The target was a GNAT family N-acetyltransferase from Solirubrobacterales.

Target sequence: MGPARMPLPILTERLALRPYDPDDVAQIHTVLYGDPAAMRLLGGPLDVHGARAAVERYIAQLRREGYSFAPVIERETGLIAGEAGLYPFAGGGPDVELGYALGPAFWGRGYATEAGRALLAEAFGPLGVDRVVAVTREENTGSRHVLAKLGFIPAGRRHAWGFEQLYFVRERRRDDAPAATI

Starting binder sequence: GKTMRLVKKIIKLLERLMKRPDAAGLMDFYKFQYRIVKRLSKKKEEDITDDQKRHLKVLFKILKMLEAL

Backbone model:
């Protein structure tokens, strides 16, 4: 039996998360990685080459371990709104982290919370983890609100993704999706 | 008006992009957007919602980036 995998695509009411494709680079760059407002707390905007490197890294991670970041597609328009996913914490694990980043044109619609709920169901179900972690910059009040809505509890600070960040833990609860049967 | 001029620009841009030799990996995306935008071109300017205007603005930026490649 191979390792547990996050089944893709993931469908929600308004969103689809599917594997990244190299043809996504122009969209995700335009909407997210190249946008100064979207990237302000994420190390600043990237050029197209930087966006391509991120997409290639997430494709490779999905192939290697069965979970990764994915484009968040707004189902009504077919546009990539940003990205969200599960990833080895700080690149190496052993914990699984939840991450998300949306382009400014898609803020204020509840999409990060909607994607996050679906991703937690995948983490607790098919991946079978007992907890998920997250980090965000202290000044990122939007992300902190999303994490609170998803049931994450503050648990100090950690260095991750090049910054000192607030660190959060979300334990599996009884009302979460059942763990996958091994 | 302004929105209908953007709609017409987007339609022409999509038609050019779909004819490029490198269109194949994006053809489903282009065709999907073309259907949506053609439907909007049949509306009155005042009937285009703020969400539809947001869609057109984001789509135009994406298509200009694709054209530049």
């Amino acid at each position: 039996m191979g390792p547990a995998r996050m089944p893709l695509p993931i469908l929600t009411e308004r969103l689809a998360l599917r594997p990244y494709d190299p043809d996504d680079v122009a969209q995700i760059h335009t909407v997210l990685y190249g946008d100064p407002a979207a990237m302000r707390l994420l190390g600043g905007p990237l050029d197209v080459h930087g966006a391509r490197a991120a997409v290639e890294r997430y494709i490779a991670q999905l192939r290697r371990e069965g979970y990764s970041f994915a484009p968040v597609i707004e189902r009504e328009t077919g546009l990539i709104a940003g990205e969200a996913g599960l990833y080895p914490f700080a690149g190496g694990g052993p914990d699984v982290e939840l991450g998300y980043a949306l382009g400014p044109a898609f803020w204020g619609r509840g999409y990060a919370t909607e994607a996050g709920r679906a991703l937690l169901a995948e983490a607790f179900g098919p991946l079978g983890v007992d907890r998920v972690v997250a980090v965000t910059r202290e000044e990122n009040t939007g992300s902190r609100h999303v994490l609170a809505k998803l049931g994450f509890i503050p648990a100090g600070r950690r260095h991750a993704w090049g910054f000192e960040q607030l660190y959060f833990v979300r334990e599996r609860r009884r009302d979460d999706a059942p763990a996958a049967t091994i | 008006g302004k929105t209908m001029r953007l709609v017409k620009k987007i339609i022409k841009l999509l038609e050019r992009l779909m004819k490029r030799p490198d269109a194949a990996g994006l053809m489903d995306f282009y065709k999907f957007q073309y259907r949506i935008v053609k439907r909007l071109s049949k509306k009155k300017e005042e009937d285009i919602t703020d969400d539809q205007k947001r869609h057109l603005k984001v789509l135009f930026k994406i298509l200009k980036m694709l054209e530049a490649l």

All structures and binding effects described here were predicted from modelled interfaces, not measured.

## Variant 1: L59T and K61L

The L59T/K61L variant was predicted to be strongly detrimental to binding. Both positions lay in the binder's third helix, where L59 had grazed target L79 and K61 had grazed target T30. The variant could not be placed reliably on the target. Threonine suits a helix less well than leucine, and K61L removed a charge, but such light contacts did not explain the size of the loss.

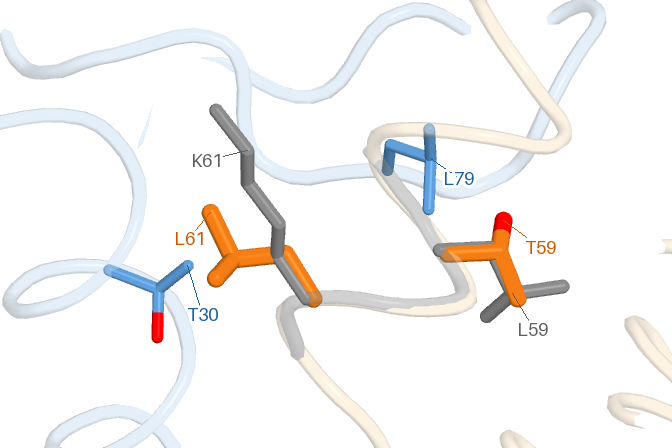
K61L and L59T near target T30 and L79, overlaid on the earlier pose, with old side chains gray, new ones orange and target residues blue. The close-ups each come from a single predicted structure, whose polar contacts are dashed; the discussion ignores those that don't recur across predictions.

## Variant 2: G25L and I36A

With G25L and I36A built into its second helix, the binder was expected to be a much looser partner. G25 had lain just within reach of target D23, and I36 had brushed target E76 and T77. No dependable binding arrangement emerged. Leucine may have crowded a spot where glycine fitted, or alanine may have withdrawn support from the helix.

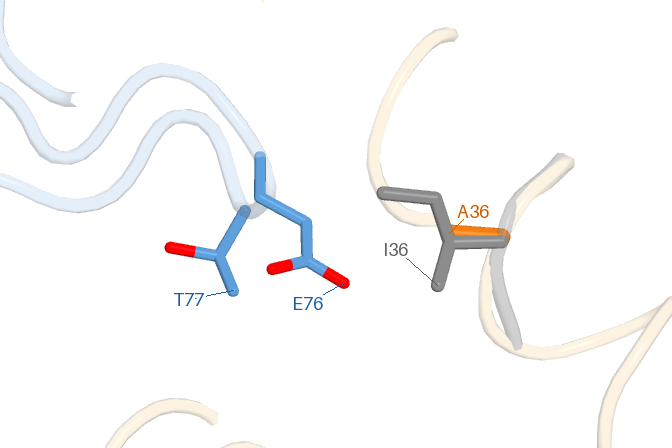
I36A beside target E76 and T77, superimposed on the earlier pose.

## Variant 3: A24E and I62V

The predicted outcome for A24E with I62V, against the best design so far, was a large loss. A24, in the second helix, had made no lasting target contact, while I62, in the third, had rested against target Q27 and T30. The variant's placement was uncertain. Adding a charge away from the contacts and trimming a single methyl group were modest changes, and the contacts offered no clear explanation.

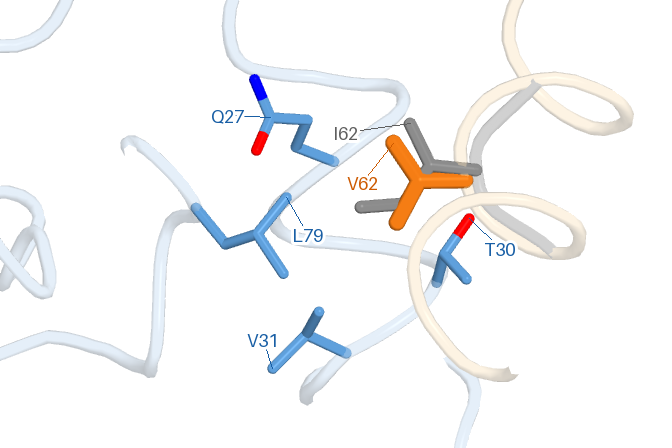
I62V with target Q27, T30, V31 and L79, overlaid on the earlier pose.

## Variant 4: R54S and M65K

Following R54S and M65K, the modelled complex was far less stable. In the binder's third helix, R54 had formed a salt bridge with target E74 and lain against target A105, F106 and R109, while M65 had nestled against target A26, H29 and V48. No trustworthy pose remained. Serine lacked arginine's reach and charge, and lysine brought a charge to a largely nonpolar patch, so either could have been costly.

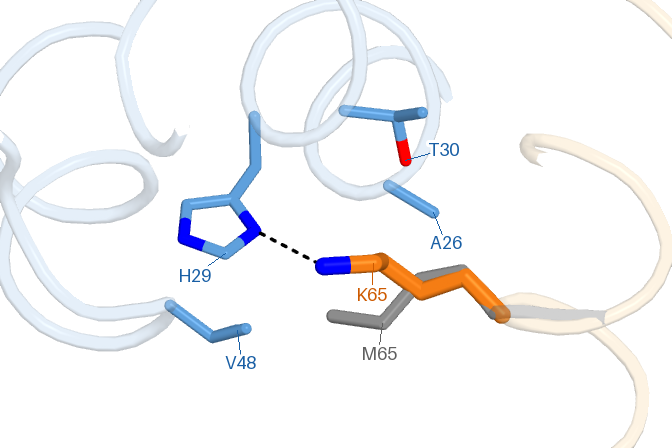
M65K with target A26, H29, T30 and V48.

## Variant 5: G25S and I62R

G25S with I62R was predicted to reduce affinity sharply. Serine added a small polar side chain near target D23, and arginine replaced the compact isoleucine that had met target Q27 and T30. The binder found no well-defined position. A long, charged side chain plausibly fitted poorly against that target helix, although G25S may have contributed.

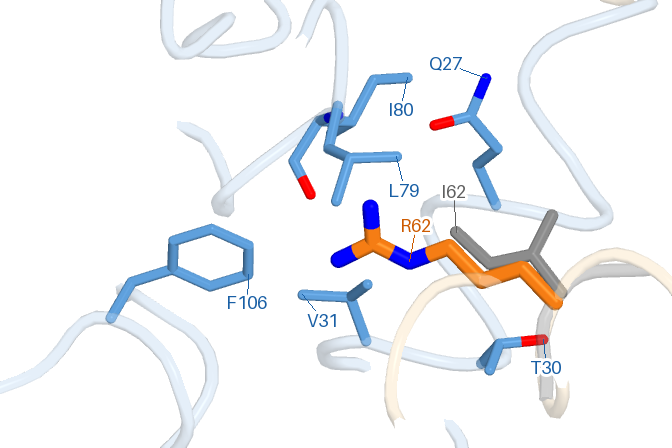
I62R among target Q27, T30, V31, L79, I80 and F106, laid onto the earlier pose.

## Variant 6: R54W and I62Q

The computed verdict on R54W with I62Q was a severe setback, and the variant's docking was unresolved. Tryptophan could offer a broad surface to target A105 and F106, but could not reproduce R54's salt bridge with target E74. Glutamine put a polar amide where I62 had presented hydrocarbon to target Q27 and T30. The two effects could not be separated.

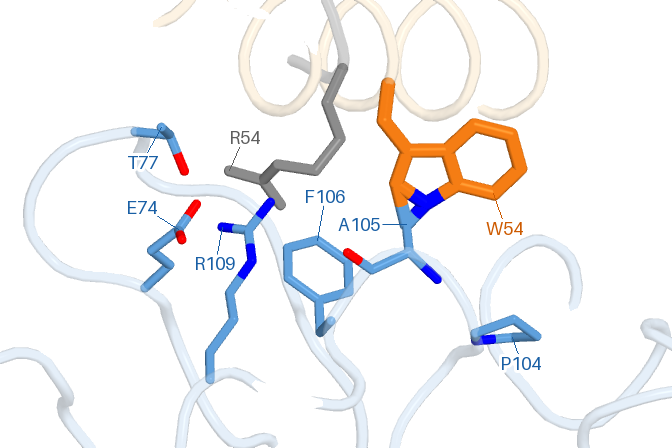
R54W with target E74, T77, P104, A105, F106 and R109.

## Variant 7: L26F and I62R

Given L26F and I62R, the binder was expected to hold the target much more loosely. L26, in the second helix, had leaned on target D23, and phenylalanine added a rigid ring there. Again no reliable pose was found. Arginine had now twice accompanied a large loss at binder position 62, suggesting a poor match to the surface at target Q27 and T30, though it was never tested alone.

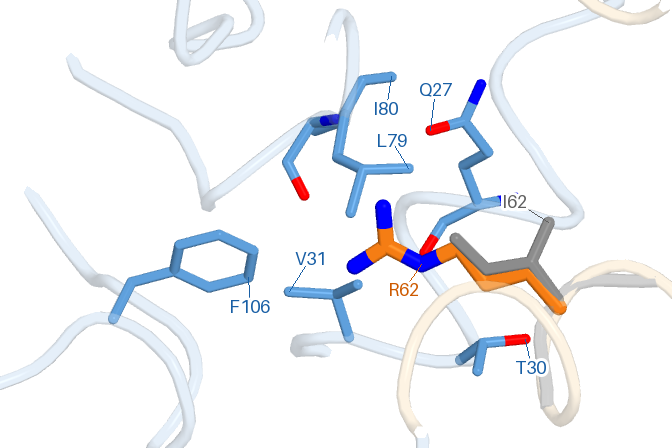
I62R overlaid on the earlier pose, with target Q27, T30, V31, L79, I80 and F106.

## Variant 8: A24E and K57E

Relative to the best design so far, still the starting binder, A24E with K57E gave a large predicted gain. Neither position, in the second and third helices respectively, touched the target consistently before or after, so direct contacts did not explain it. The glutamates lowered the positive charge of a lysine-rich binder and may have eased repulsion within it. A24E was evidently tolerable in this pairing, despite variant 3. Both mutations were carried forward.

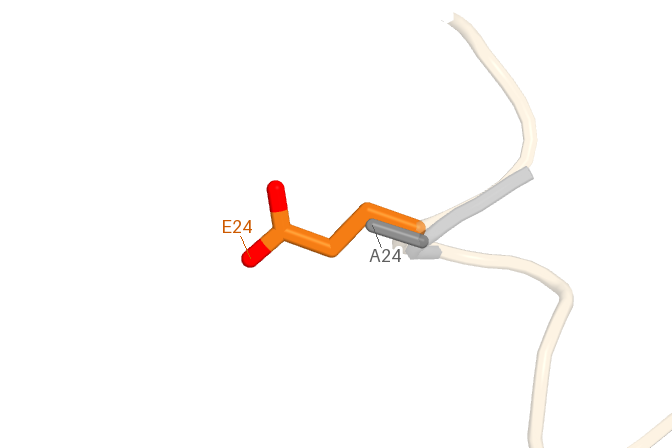
A24E, with no target residue close enough to be drawn.

## Variant 9: F32R and Q52E

After F32R and Q52E, the complex was predicted to be more stable. F32, in the second helix, had lain against target T77 and G78, whereas R32 hydrogen-bonded to the backbone of target R75 and E76. Arginine's long hydrogen-bond donor is well suited to reaching a loop's exposed carbonyls. Position 52, in the third helix, had no persistent target contact in either form. The new bonds were a plausible source of the gain, though Q52E may have helped, and both mutations were kept.

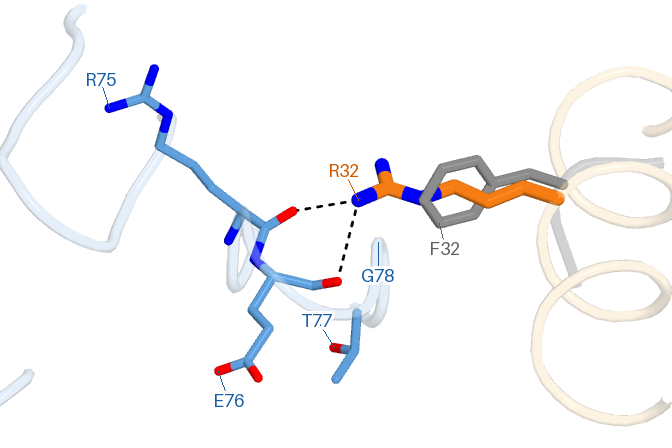
F32R beside target R75, E76, T77 and G78.

## Variant 10: L26V and R54K

L26V with R54K was a strongly affinity-reducing change in the predictions. In the best design so far, L26 met target D23, and R54 lay against target A105 and R109 despite sharing the latter's charge. The variant had no convincing placement. Lysine kept the charge but lost arginine's flat guanidinium group, while valine was shorter than leucine and less suited to a helix. Either difference might have mattered.

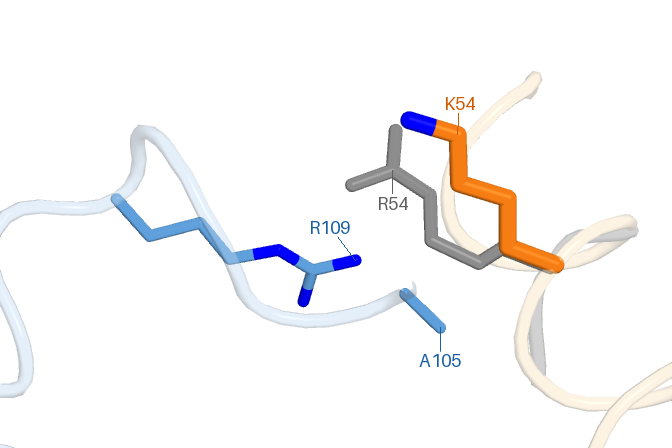
R54K near target A105 and R109.

## Variant 11: Q33Y and L69Y

The Q33Y/L69Y variant was judged highly detrimental to modelled binding. Q33, in the second helix, had hydrogen-bonded to the backbone of target T77, and L69, at the binder's C-terminus, had skimmed target A26 and V48. With tyrosines at both sites, the pose was uncertain. A rigid ring probably could not put its hydroxyl where glutamine's amide had been, and the terminal tyrosine may also have been too bulky.

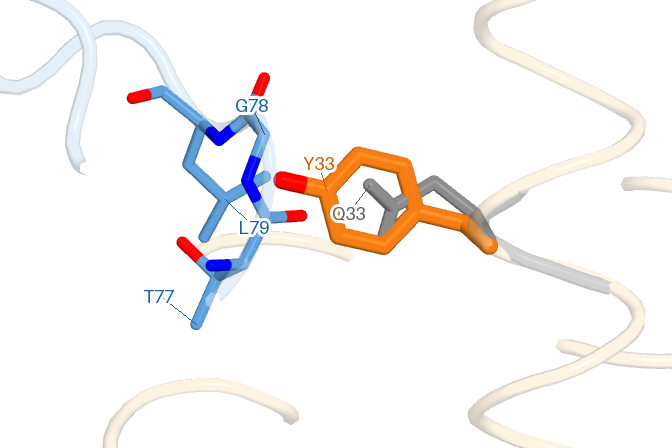
Q33Y with target T77, G78 and L79, superimposed on the earlier pose.

## Variant 12: F29N, Q33L and L66S

Carrying F29N, Q33L and L66S, the binder was predicted to be a far weaker partner. F29, in the second helix, had covered target Q27 and L79, Q33 had bonded to the target T77 backbone, and L66, in the third helix, had met target A26. No credible pose survived. Asparagine and serine gave up nonpolar surface, while leucine's side chain could not hydrogen-bond, leaving several possible causes.

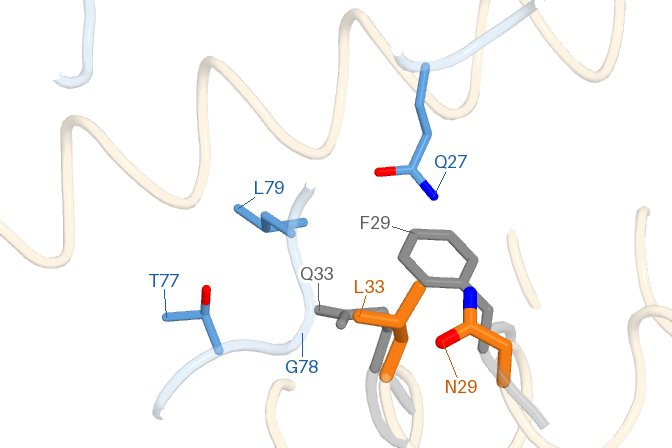
F29N and Q33L near target Q27, T77, G78 and L79, laid onto the earlier pose.

## Variant 13: I62V, L66A and L69M

Compared with the best design so far, I62V, L66A and L69M together yielded a predicted gain. V62 preserved the contacts with target Q27 and T30, and A66 only grazed target A26. M69 settled against target V25, A26 and V48, where leucine had made only glancing contact with the last two. Flexible methionine seemed to suit this nonpolar patch, perhaps helped by the room alanine left. Valine at 62 thus proved acceptable in this setting, despite variant 3. All three mutations were carried forward.

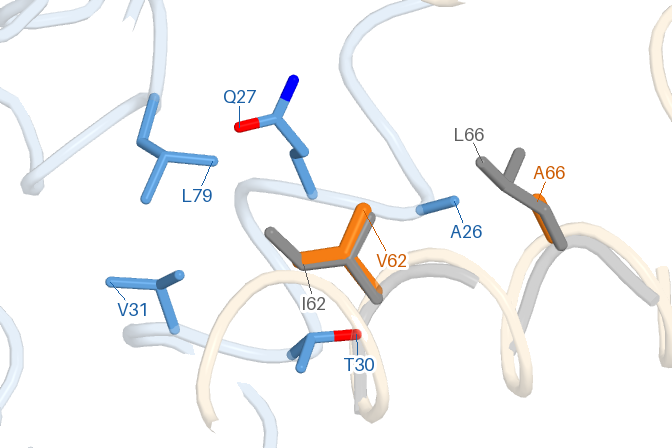
I62V and L66A with target A26, Q27, T30, V31 and L79.

## Variant 14: L26A, R32M and V62E

Following L26A, R32M and V62E, the computed stability of the complex fell steeply, and the binder could not be positioned with confidence. Alanine shortened the side chain that had reached target D23, and methionine could not repeat R32's bonds to the backbone of target R75 and E76. Glutamate placed a charge against target Q27 and T30, echoing the earlier losses with polar residues at position 62.

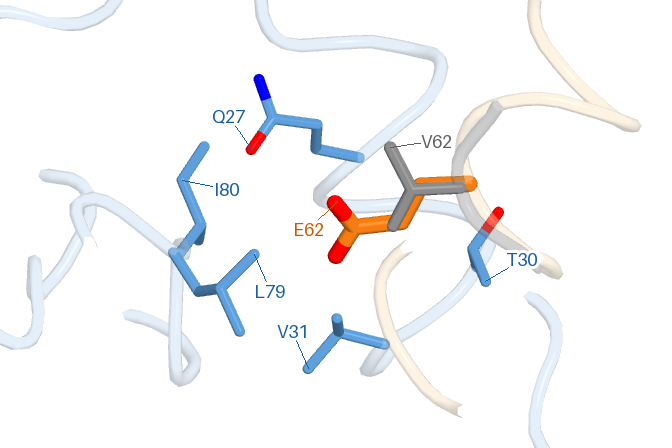
V62E among target Q27, T30, V31, L79 and I80.

## Variant 15: Q33E and M69Q

Q33E with M69Q was expected to lower affinity greatly, and no dependable pose was obtained. Glutamate matched glutamine's shape but lacked its amide donor, which would matter if Q33 had been bonding to the carbonyl of target T77. Glutamine roughly matched methionine's length but offered a polar tip to target V25, A26 and V48. Similar size was apparently not enough at one or both sites.

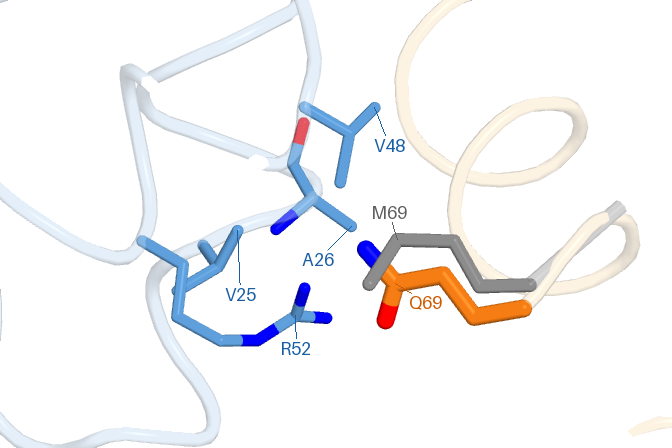
M69Q near target V25, A26, V48 and R52, overlaid on the earlier pose.

## Variant 16: L26V, F29W and L59M

The prediction for L26V, F29W and L59M was heavily unfavorable. The original residues had touched target D23, target Q27 and L79, and, faintly, target L79, respectively. The variant's binding mode was unresolved. All three replacements stayed hydrophobic, so shape was the likelier problem: tryptophan may have overfilled the space at target Q27 and L79, and L26V had already accompanied a large loss.

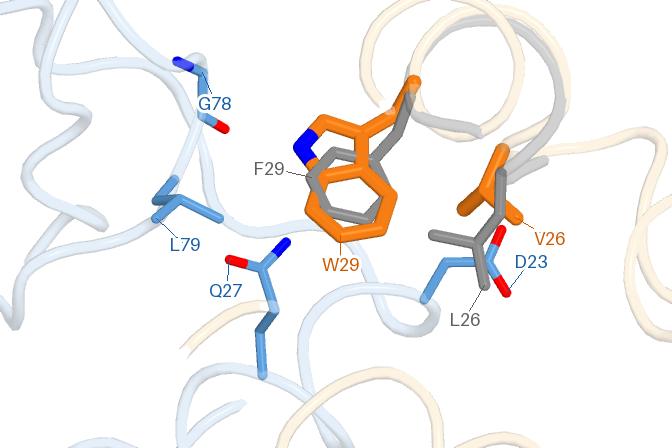
F29W and L26V with target D23, Q27, G78 and L79, superimposed on the earlier pose.

## Variant 17: F29M and L59F

With F29M and L59F installed, the binder was predicted to bind much more loosely. M29 still met target Q27 and L79, and F59 pressed more fully on target L79, but the pose shifted. Binder L26 left target D23 for target A26 and Q27, binder Q33 gained contact with target L79, and binder R32 lost its hydrogen bonds to the backbone of target R75 and E76. The added packing apparently did not make up for what the shift cost.

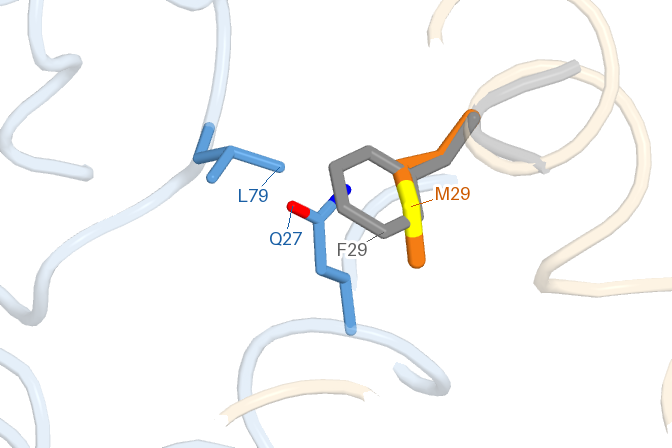
F29M with target Q27 and L79, the old binder laid onto the new pose.

## What the target favored

The best design overall was variant 13, which carried A24E, F32R, Q52E, K57E, I62V, L66A and L69M. Its interface was modelled with confidence, and it was predicted to bind far better than the starting binder.

Best binder sequence: GKTMRLVKKIIKLLERLMKRPDAEGLMDFYKRQYRIVKRLSKKKEEDITDDEKRHLEVLFKVLKMAEAM

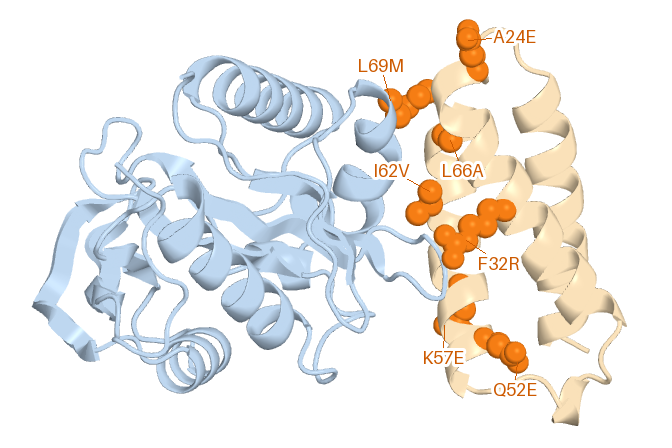
The whole final complex, with the target pale blue, the binder pale orange and the side chains that differ from the start as orange spheres.

Because mutations always came in groups, the preferences at individual positions were inferences. The predictions favored a nonpolar center, with binder F29, H55 and V58 gathered around target L79, and L26 beside target D23. They favored a compact hydrophobic residue, valine or isoleucine, at position 62 against target Q27 and T30. Flexible nonpolar side chains, M65 and M69, suited the patch around target A26 and V48, and alanine sufficed at 66.

Around that center, the predictions favored polar side chains matched to the target's loops: binder R32 and Q33 for the backbone from target R75 to T77, and binder D51 for a salt bridge with target R109. Binder R54, in the best design, bridged to target E74 and hydrogen-bonded to the backbone of target A105. Glutamates at binder positions 24, 52 and 57 accompanied gains without steady target contact.

The predictions argued against polar or charged residues at 62, 65 and 69, against replacing L26, F29, Q33 or R54, even with close relatives, and against reshaping the packing around target L79 at the expense of the neighboring backbone hydrogen bonds.